# Side-chain swaps in a nanobody against CutA

The target was the divalent-cation tolerance protein CutA from an unclassified Candidatus Aminicenantes, and the binder was a nanobody of 118 residues.

Target sequence: MTQSNRSPLKTSFSLVLTTVPDQATGESLAHLLLEKRAAACVTIIGGGESFFWWEGKVQKEKELVILIKTKKDNFNQLVELISRHHPYEVPEIIALPIEAGFQPYLEWIKNETSLLNE

Starting nanobody: QVQLVETGGGLVQAGGSLRLSCATSGFTFSRRSMGWYRQAPGKERELVASITRYGVPIYADSVKGRFTISRDNAKNTISLEMNSLKPDDTAVYYCNIFGAFRGPSENWGQGTQVTVSS

Predicted complex (target, then binder):
Amino acid sequence: MTQSNRSPLKTSFSLVLTTVPDQATGESLAHLLLEKRAAACVTIIGGGESFFWWEGKVQKEKELVILIKTKKDNFNQLVELISRHHPYEVPEIIALPIEAGFQPYLEWIKNETSLLNE
Amino acid sequence: QVQLVETGGGLVQAGGSLRLSCATSGFTFSRRSMGWYRQAPGKERELVASITRYGVPIYADSVKGRFTISRDNAKNTISLEMNSLKPDDTAVYYCNIFGAFRGPSENWGQGTQVTVSS
């Protein structure tokens, strides 16, 4: 990224979050996203609990947090893939910009999410 | 009212097969993702297999290659073909609907007992 090497701002990469009810769903999504090159890395974190309003009550659900490292430009592809393969009708799918990162790691994300297998 | 009725359990020798069925009513079946869960004595209920509203199956590692989930939108049923059964598969099996946002629905049925003898 020679054209943007002087920018102090956000990179061209995103951390996308979703949550899943169980390990099998998380692993299925991880494999799908990697096979489609929509993500470079998918991390599954257990031990999450979500509290939220639903039908007039605060509900609590155990879940796993899924961290997806990818290019910003892949977000719409991620939404399509996740929403079609997620058991929930309205899954959490949100993106956070990666402001900075270790450059070899960011280059790796770029290579693994390219049309070329690089 | 949502109703979920599990059938097809029984006693079977290790290496044997069973087919579980889940009859459903009271909701728009074709728009919902469904799952099979199991609970052994002293353990938490765990997801065994799920199938999205689009027909995409997901399996726990412990049952991959041995179990097959399917859905029939015309009959409002899901099924679980269980082959190569092991004593560790002994549990009460339940079906359920995935919630719109998170978690399974609160509409658990009675379940069906599967017992695999060695």

Numbering ran sequentially along each chain, without an antibody scheme. The site on CutA comprised a helical patch (including A24, T25, S28, R84 and H85), a loop running from H86 through E92, and strands bearing aromatic F52 and W54 and acidic E61 and E63.

All structures and outcomes here were computed, and none was tested by experiment. Each step was compared with the parent sequence, the best design up to that point.

## Step 1: R31Y

R31, in the binder's CDR1, only grazed the target's E89. The swap to tyrosine brought essentially no predicted change from the parent sequence, which was retained. Y31 found no lasting partner, suggesting that this position contributed little.

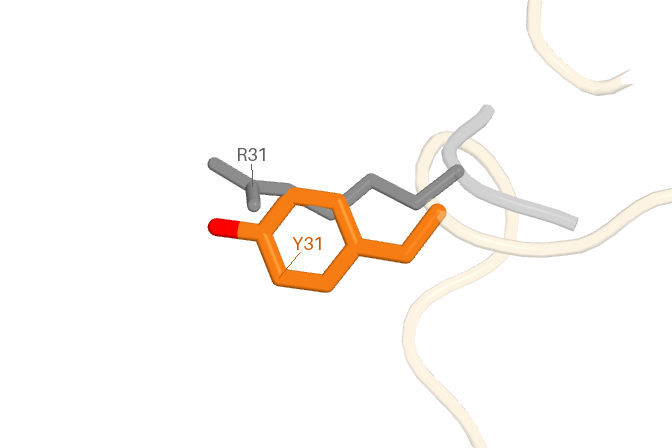
R31Y, with the old side chain gray and the new one orange; target residues, blue in other close-ups, were too distant to draw. These views use one predicted model apiece and draw its polar contacts as dashes; some don't hold up in repeat predictions, and the text doesn't count them.

## Step 2: S33V

S33 in CDR1 rested against the target's P87 and hydrogen-bonded to its backbone. Per the model, binding after S33V fell sharply, and serine stayed. The variant could not be placed reliably. Valine lacks a hydroxyl and adds a branch, so lost bonding or crowding may have been responsible.

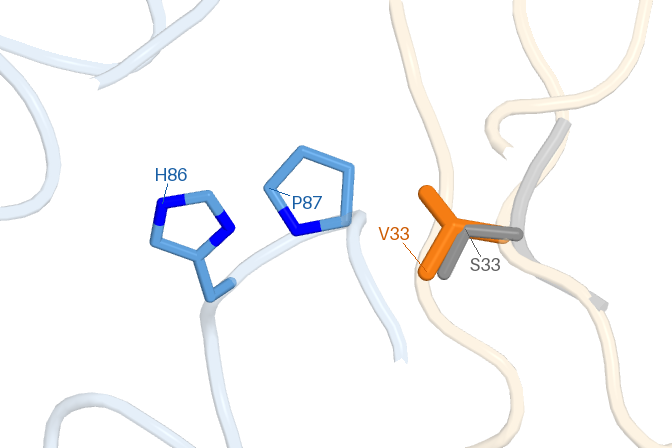
S33V laid onto the earlier design's pose, beside target H86 and P87.

## Step 3: V56Y

V56 in CDR2 lay against the target's H85. Under V56Y, predicted affinity moved upward, and the variant became the parent sequence. Y56 kept that contact and hydrogen-bonded to target S28, while the backbone of binder G103 gained a bond to target E61. Tyrosine's reach probably let it engage both helical residues at once.

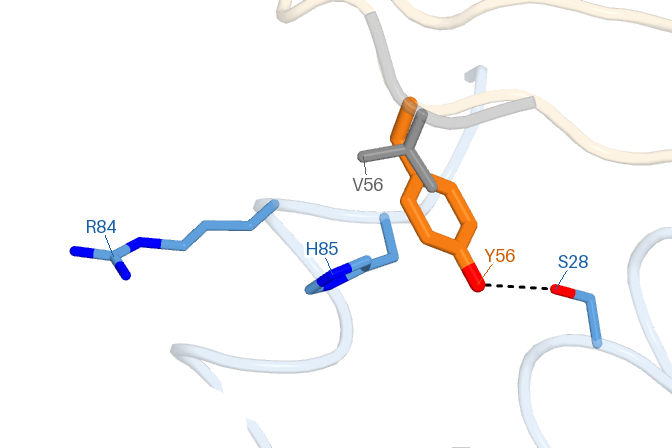
V56Y with target S28, R84 and H85.

## Step 4: T28D and Y56I

The binder's T28, in CDR1, had no regular partner, whereas Y56 bridged target S28 and H85. Modelled in complex, the double variant was seemingly a weaker binder and was dropped. D28 remained unengaged, and I56 touched only H85. The missing hydrogen bond was a plausible cause, though the swaps were not separated.

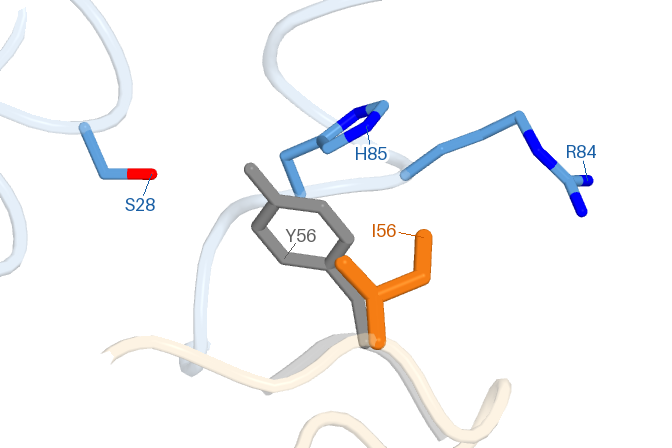
Y56I with target S28, R84 and H85.

## Step 5: S33M and R102Y

S33 bonded to the backbone of target P87, and R102 in CDR3 formed a salt bridge with target E61. With both swapped, the nanobody was predicted to bind far less readily, and neither swap was kept. No dependable complex emerged. Each swap removed a polar interaction, so either could have been to blame.

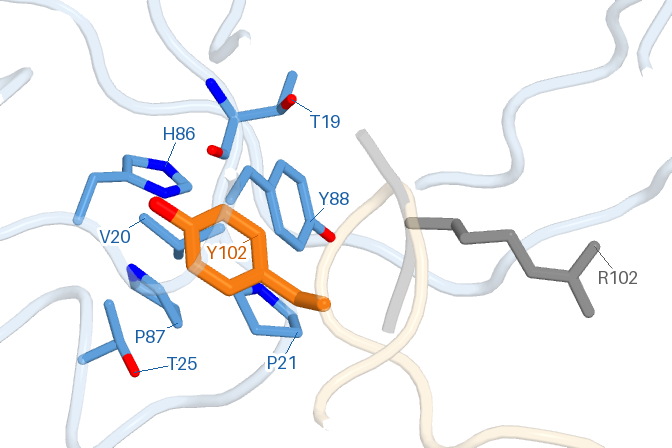
R102Y laid onto the earlier design's pose, near target residues including T19, P21, P87 and Y88.

## Step 6: R102K

Lysine preserved the charge with which R102 had paired with target E61. The swap was a predicted regression from the parent sequence and was discarded. K102 nevertheless formed salt bridges with target E63 and E92, hydrogen-bonded to T19 and lay against F52 and Y88. These contacts did not explain the decline.

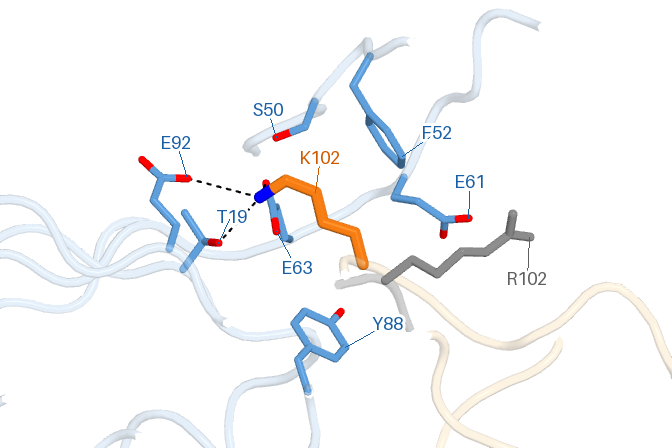
R102K among target T19, S50, F52, E61, E63, Y88 and E92.

## Step 7: G103M

G103 in CDR3 bonded through its backbone to target E61. Modelled binding after G103M dropped steeply, so glycine remained. M103 leaned on target F52 and E61, but the backbone bond vanished and binder R102 shifted its salt bridge to target E63. The loop may have needed a conformation that glycine adopts more easily.

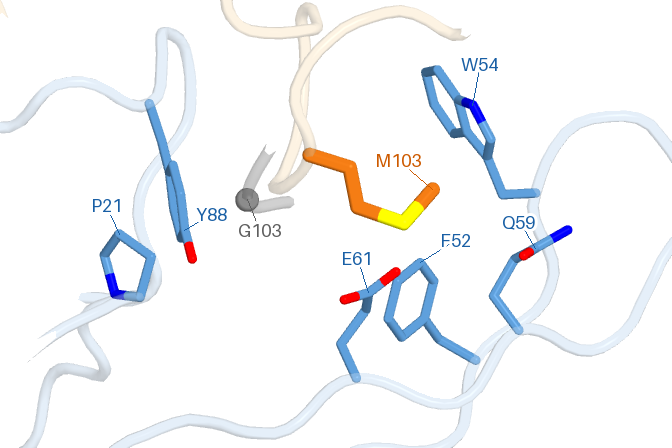
G103M near target residues including F52, W54 and E61.

## Step 8: R102P

Proline replaced R102, the charged partner of target E61. Under this swap, computed affinity moved far downward, and the parent sequence stood. P102 touched target F52, E61, E63 and Y88 but could form no salt bridge. Losing the charge beside these acids, perhaps along with a stiffened backbone, was the likely cost.

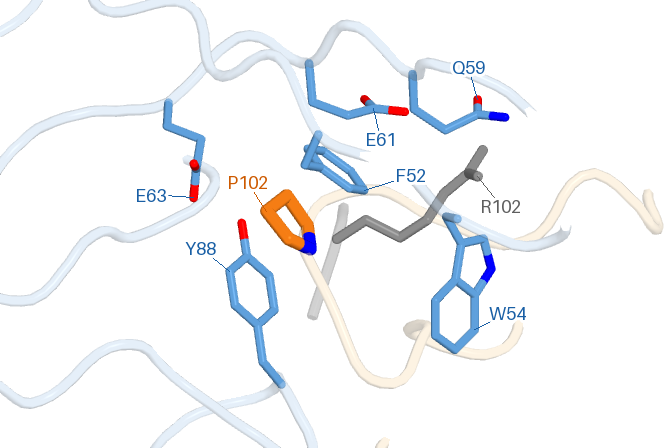
R102P near target residues including F52, E61, E63 and Y88.

## Step 9: A100G

A100 in CDR3 joined target E89 and V90 through backbone-to-backbone hydrogen bonds. The modelled A100G variant appeared a much weaker binder and was rejected. Its placement was uncertain. Glycine can make the same bonds, so its flexibility may have loosened the geometry that supported them.

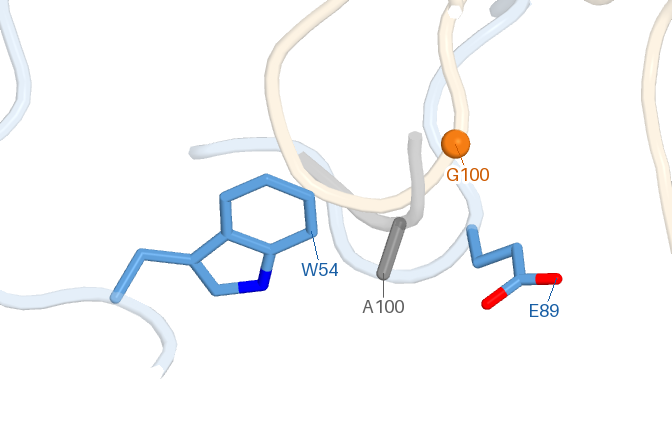
A100G with target W54 and E89.

## Step 10: F101Y

F101 in CDR3 nestled against target F52 and W54. With tyrosine there, the nanobody was expected to bind less readily, and phenylalanine stayed. Y101 touched target W54 and V90 but no longer F52, and binder G103 lost its bond to target E61. The hydroxyl may have suited this nonpolar patch poorly.

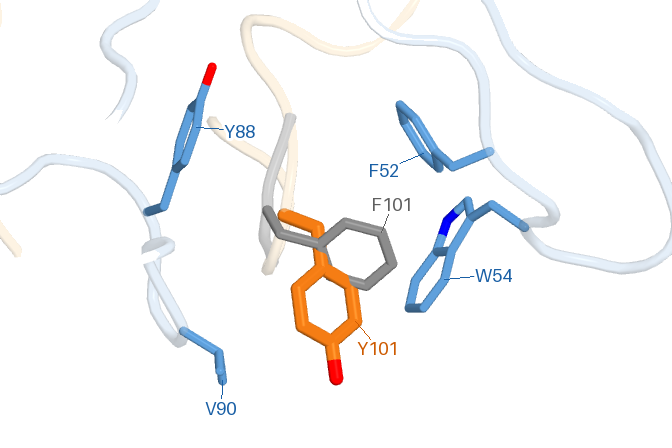
F101Y with target F52, W54, Y88 and V90.

## Step 11: R53A and Y59G

In CDR2, R53 bonded to the backbone of target Y88 and lay along E89, while Y59 merely brushed target A24. The pair of swaps marked a large predicted regression and was abandoned. No trustworthy pose was found. R53 had more contacts to lose, but glycine at 59 might also have unsettled the nanobody.

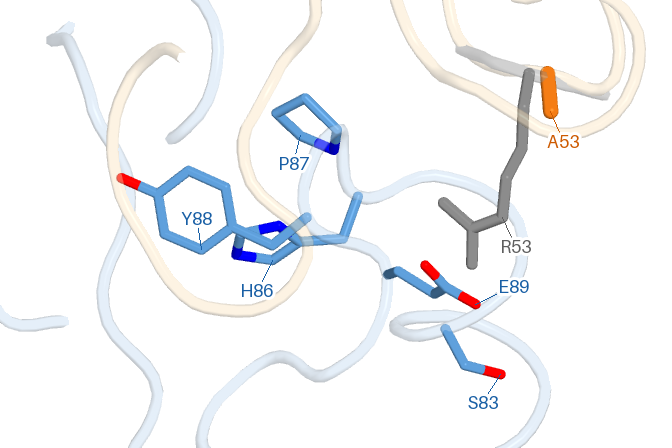
R53A with target S83, H86, P87, Y88 and E89.

## Step 12: Y56E

Y56 still spanned target S28 and H85. According to the model, binding after Y56E moved downward, so tyrosine was retained. E56 touched H85 without bonding to S28. Valine, isoleucine and glutamate had now all lacked that bond, supporting the idea that tyrosine placed its hydroxyl particularly well.

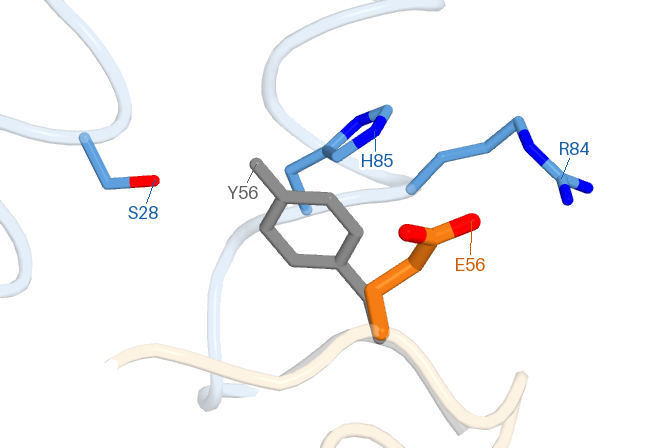
Y56E with target S28, R84 and H85.

## Step 13: T52I and A100P

T52 in CDR2 touched target H85, and A100 paired with the backbone of target E89 and V90. Under the two swaps, predicted affinity rose, and both entered the parent sequence. I52 covered target H85, H86 and P87, while P100 preserved the backbone bonds. Binder F101 also reached target V90, and binder G103 bonded to target Y88. Broader packing, a firmer CDR3 or both could have helped, since neither swap was tried alone.

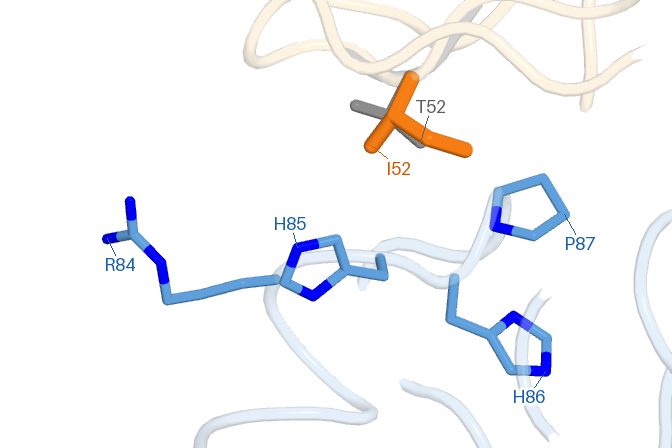
T52I with target R84, H85, H86 and P87.

## Step 14: G99R

G99 in CDR3 skimmed target P87, Y88 and E89. In the modelled complex, G99R seemed no different as a binder and was not adopted. R99 formed a salt bridge with target E61 as binder R102 lost its own, so one interaction may simply have replaced another.

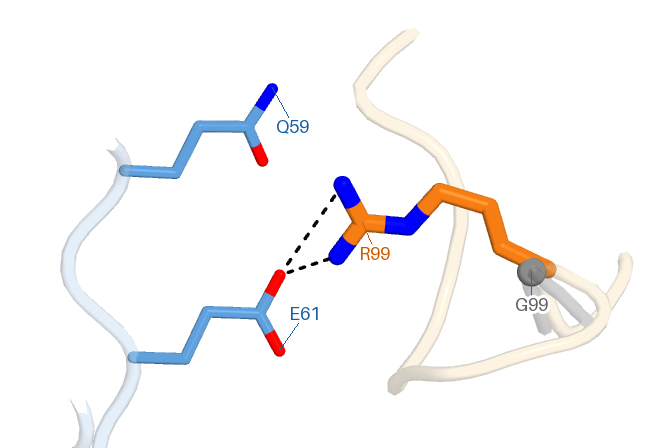
G99R with target Q59 and E61.

## Step 15: R102L

R102 now lay against target F52 as well as pairing with E61. Carrying leucine instead, the nanobody was predicted to bind much less readily, and arginine remained. The model settled on no convincing arrangement. As with proline, a neutral residue probably served these acidic surroundings poorly.

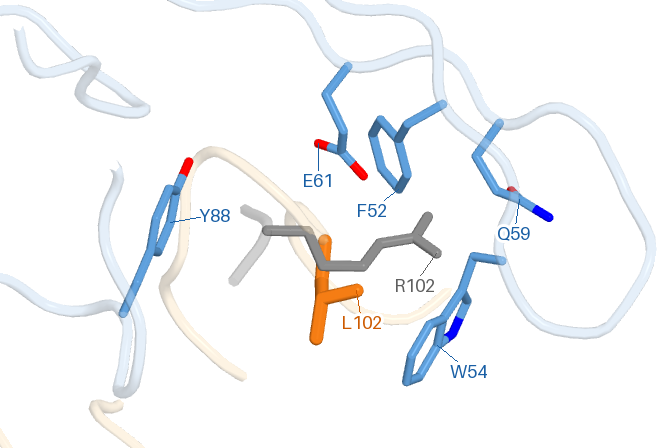
R102L laid onto the earlier design's pose, near target F52, W54, Q59, E61 and Y88.

## Step 16: P104V

P104 in CDR3 made no persistent contact with CutA. The swap to valine was a predicted improvement on the parent sequence and was kept. V104 was equally unengaged, but binder R102 left target E61, forming a salt bridge with E63 and touching S50. Removing proline may have let the loop resettle, although similar shifts had accompanied weaker variants and could not alone explain the gain.

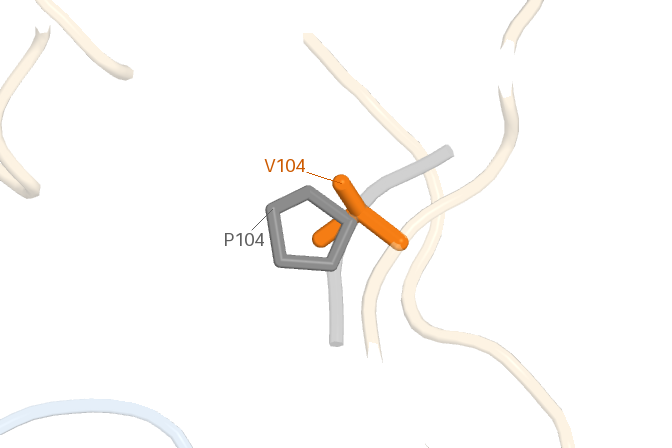
P104V, with no target residue near enough to draw.

## The resulting design

The best design carried T52I, V56Y, A100P and P104V. It was predicted to bind far better than the starting nanobody, with a confidently modelled interface.

Final sequence: QVQLVETGGGLVQAGGSLRLSCATSGFTFSRRSMGWYRQAPGKERELVASIIRYGYPIYADSVKGRFTISRDNAKNTISLEMNSLKPDDTAVYYCNIFGPFRGVSENWGQGTQVTVSS

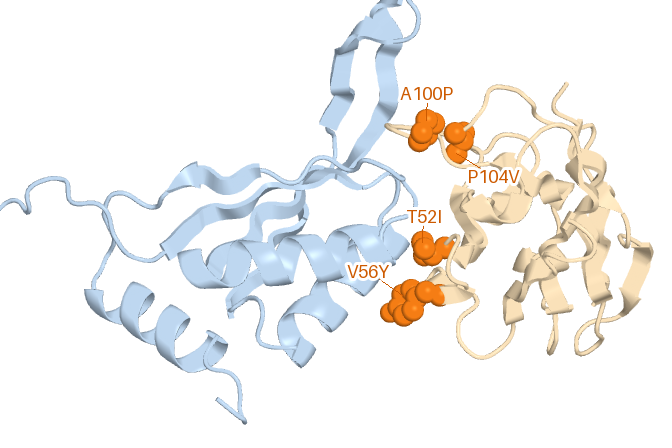
The final complex, with the target pale blue, the binder pale orange and the side chains that differed from the start as orange spheres.

## What CutA asked of a binder

Along the target's helices and adjoining loop, the predictions favored a small hydroxyl-bearing serine at binder position 33 for target P87, and tyrosine at 56 to span target S28 and H85. They also favored nonpolar I52 and the backbone-binding arginine at 53, though both were varied only in paired swaps.

In CDR3, they favored alanine or proline at 100 for backbone pairing with target E89 and V90, phenylalanine at 101 against target W54, and arginine at 102 among the target's glutamates. Glycine was preferred at 103, and valine over proline at 104.

They disfavored bulk at binder positions 33 and 103, isoleucine or glutamate at 56, glycine at 100, a hydroxyl at 101 and every replacement tried at 102, especially the neutral ones. Even lysine, for all its contacts, fell short of arginine in the model.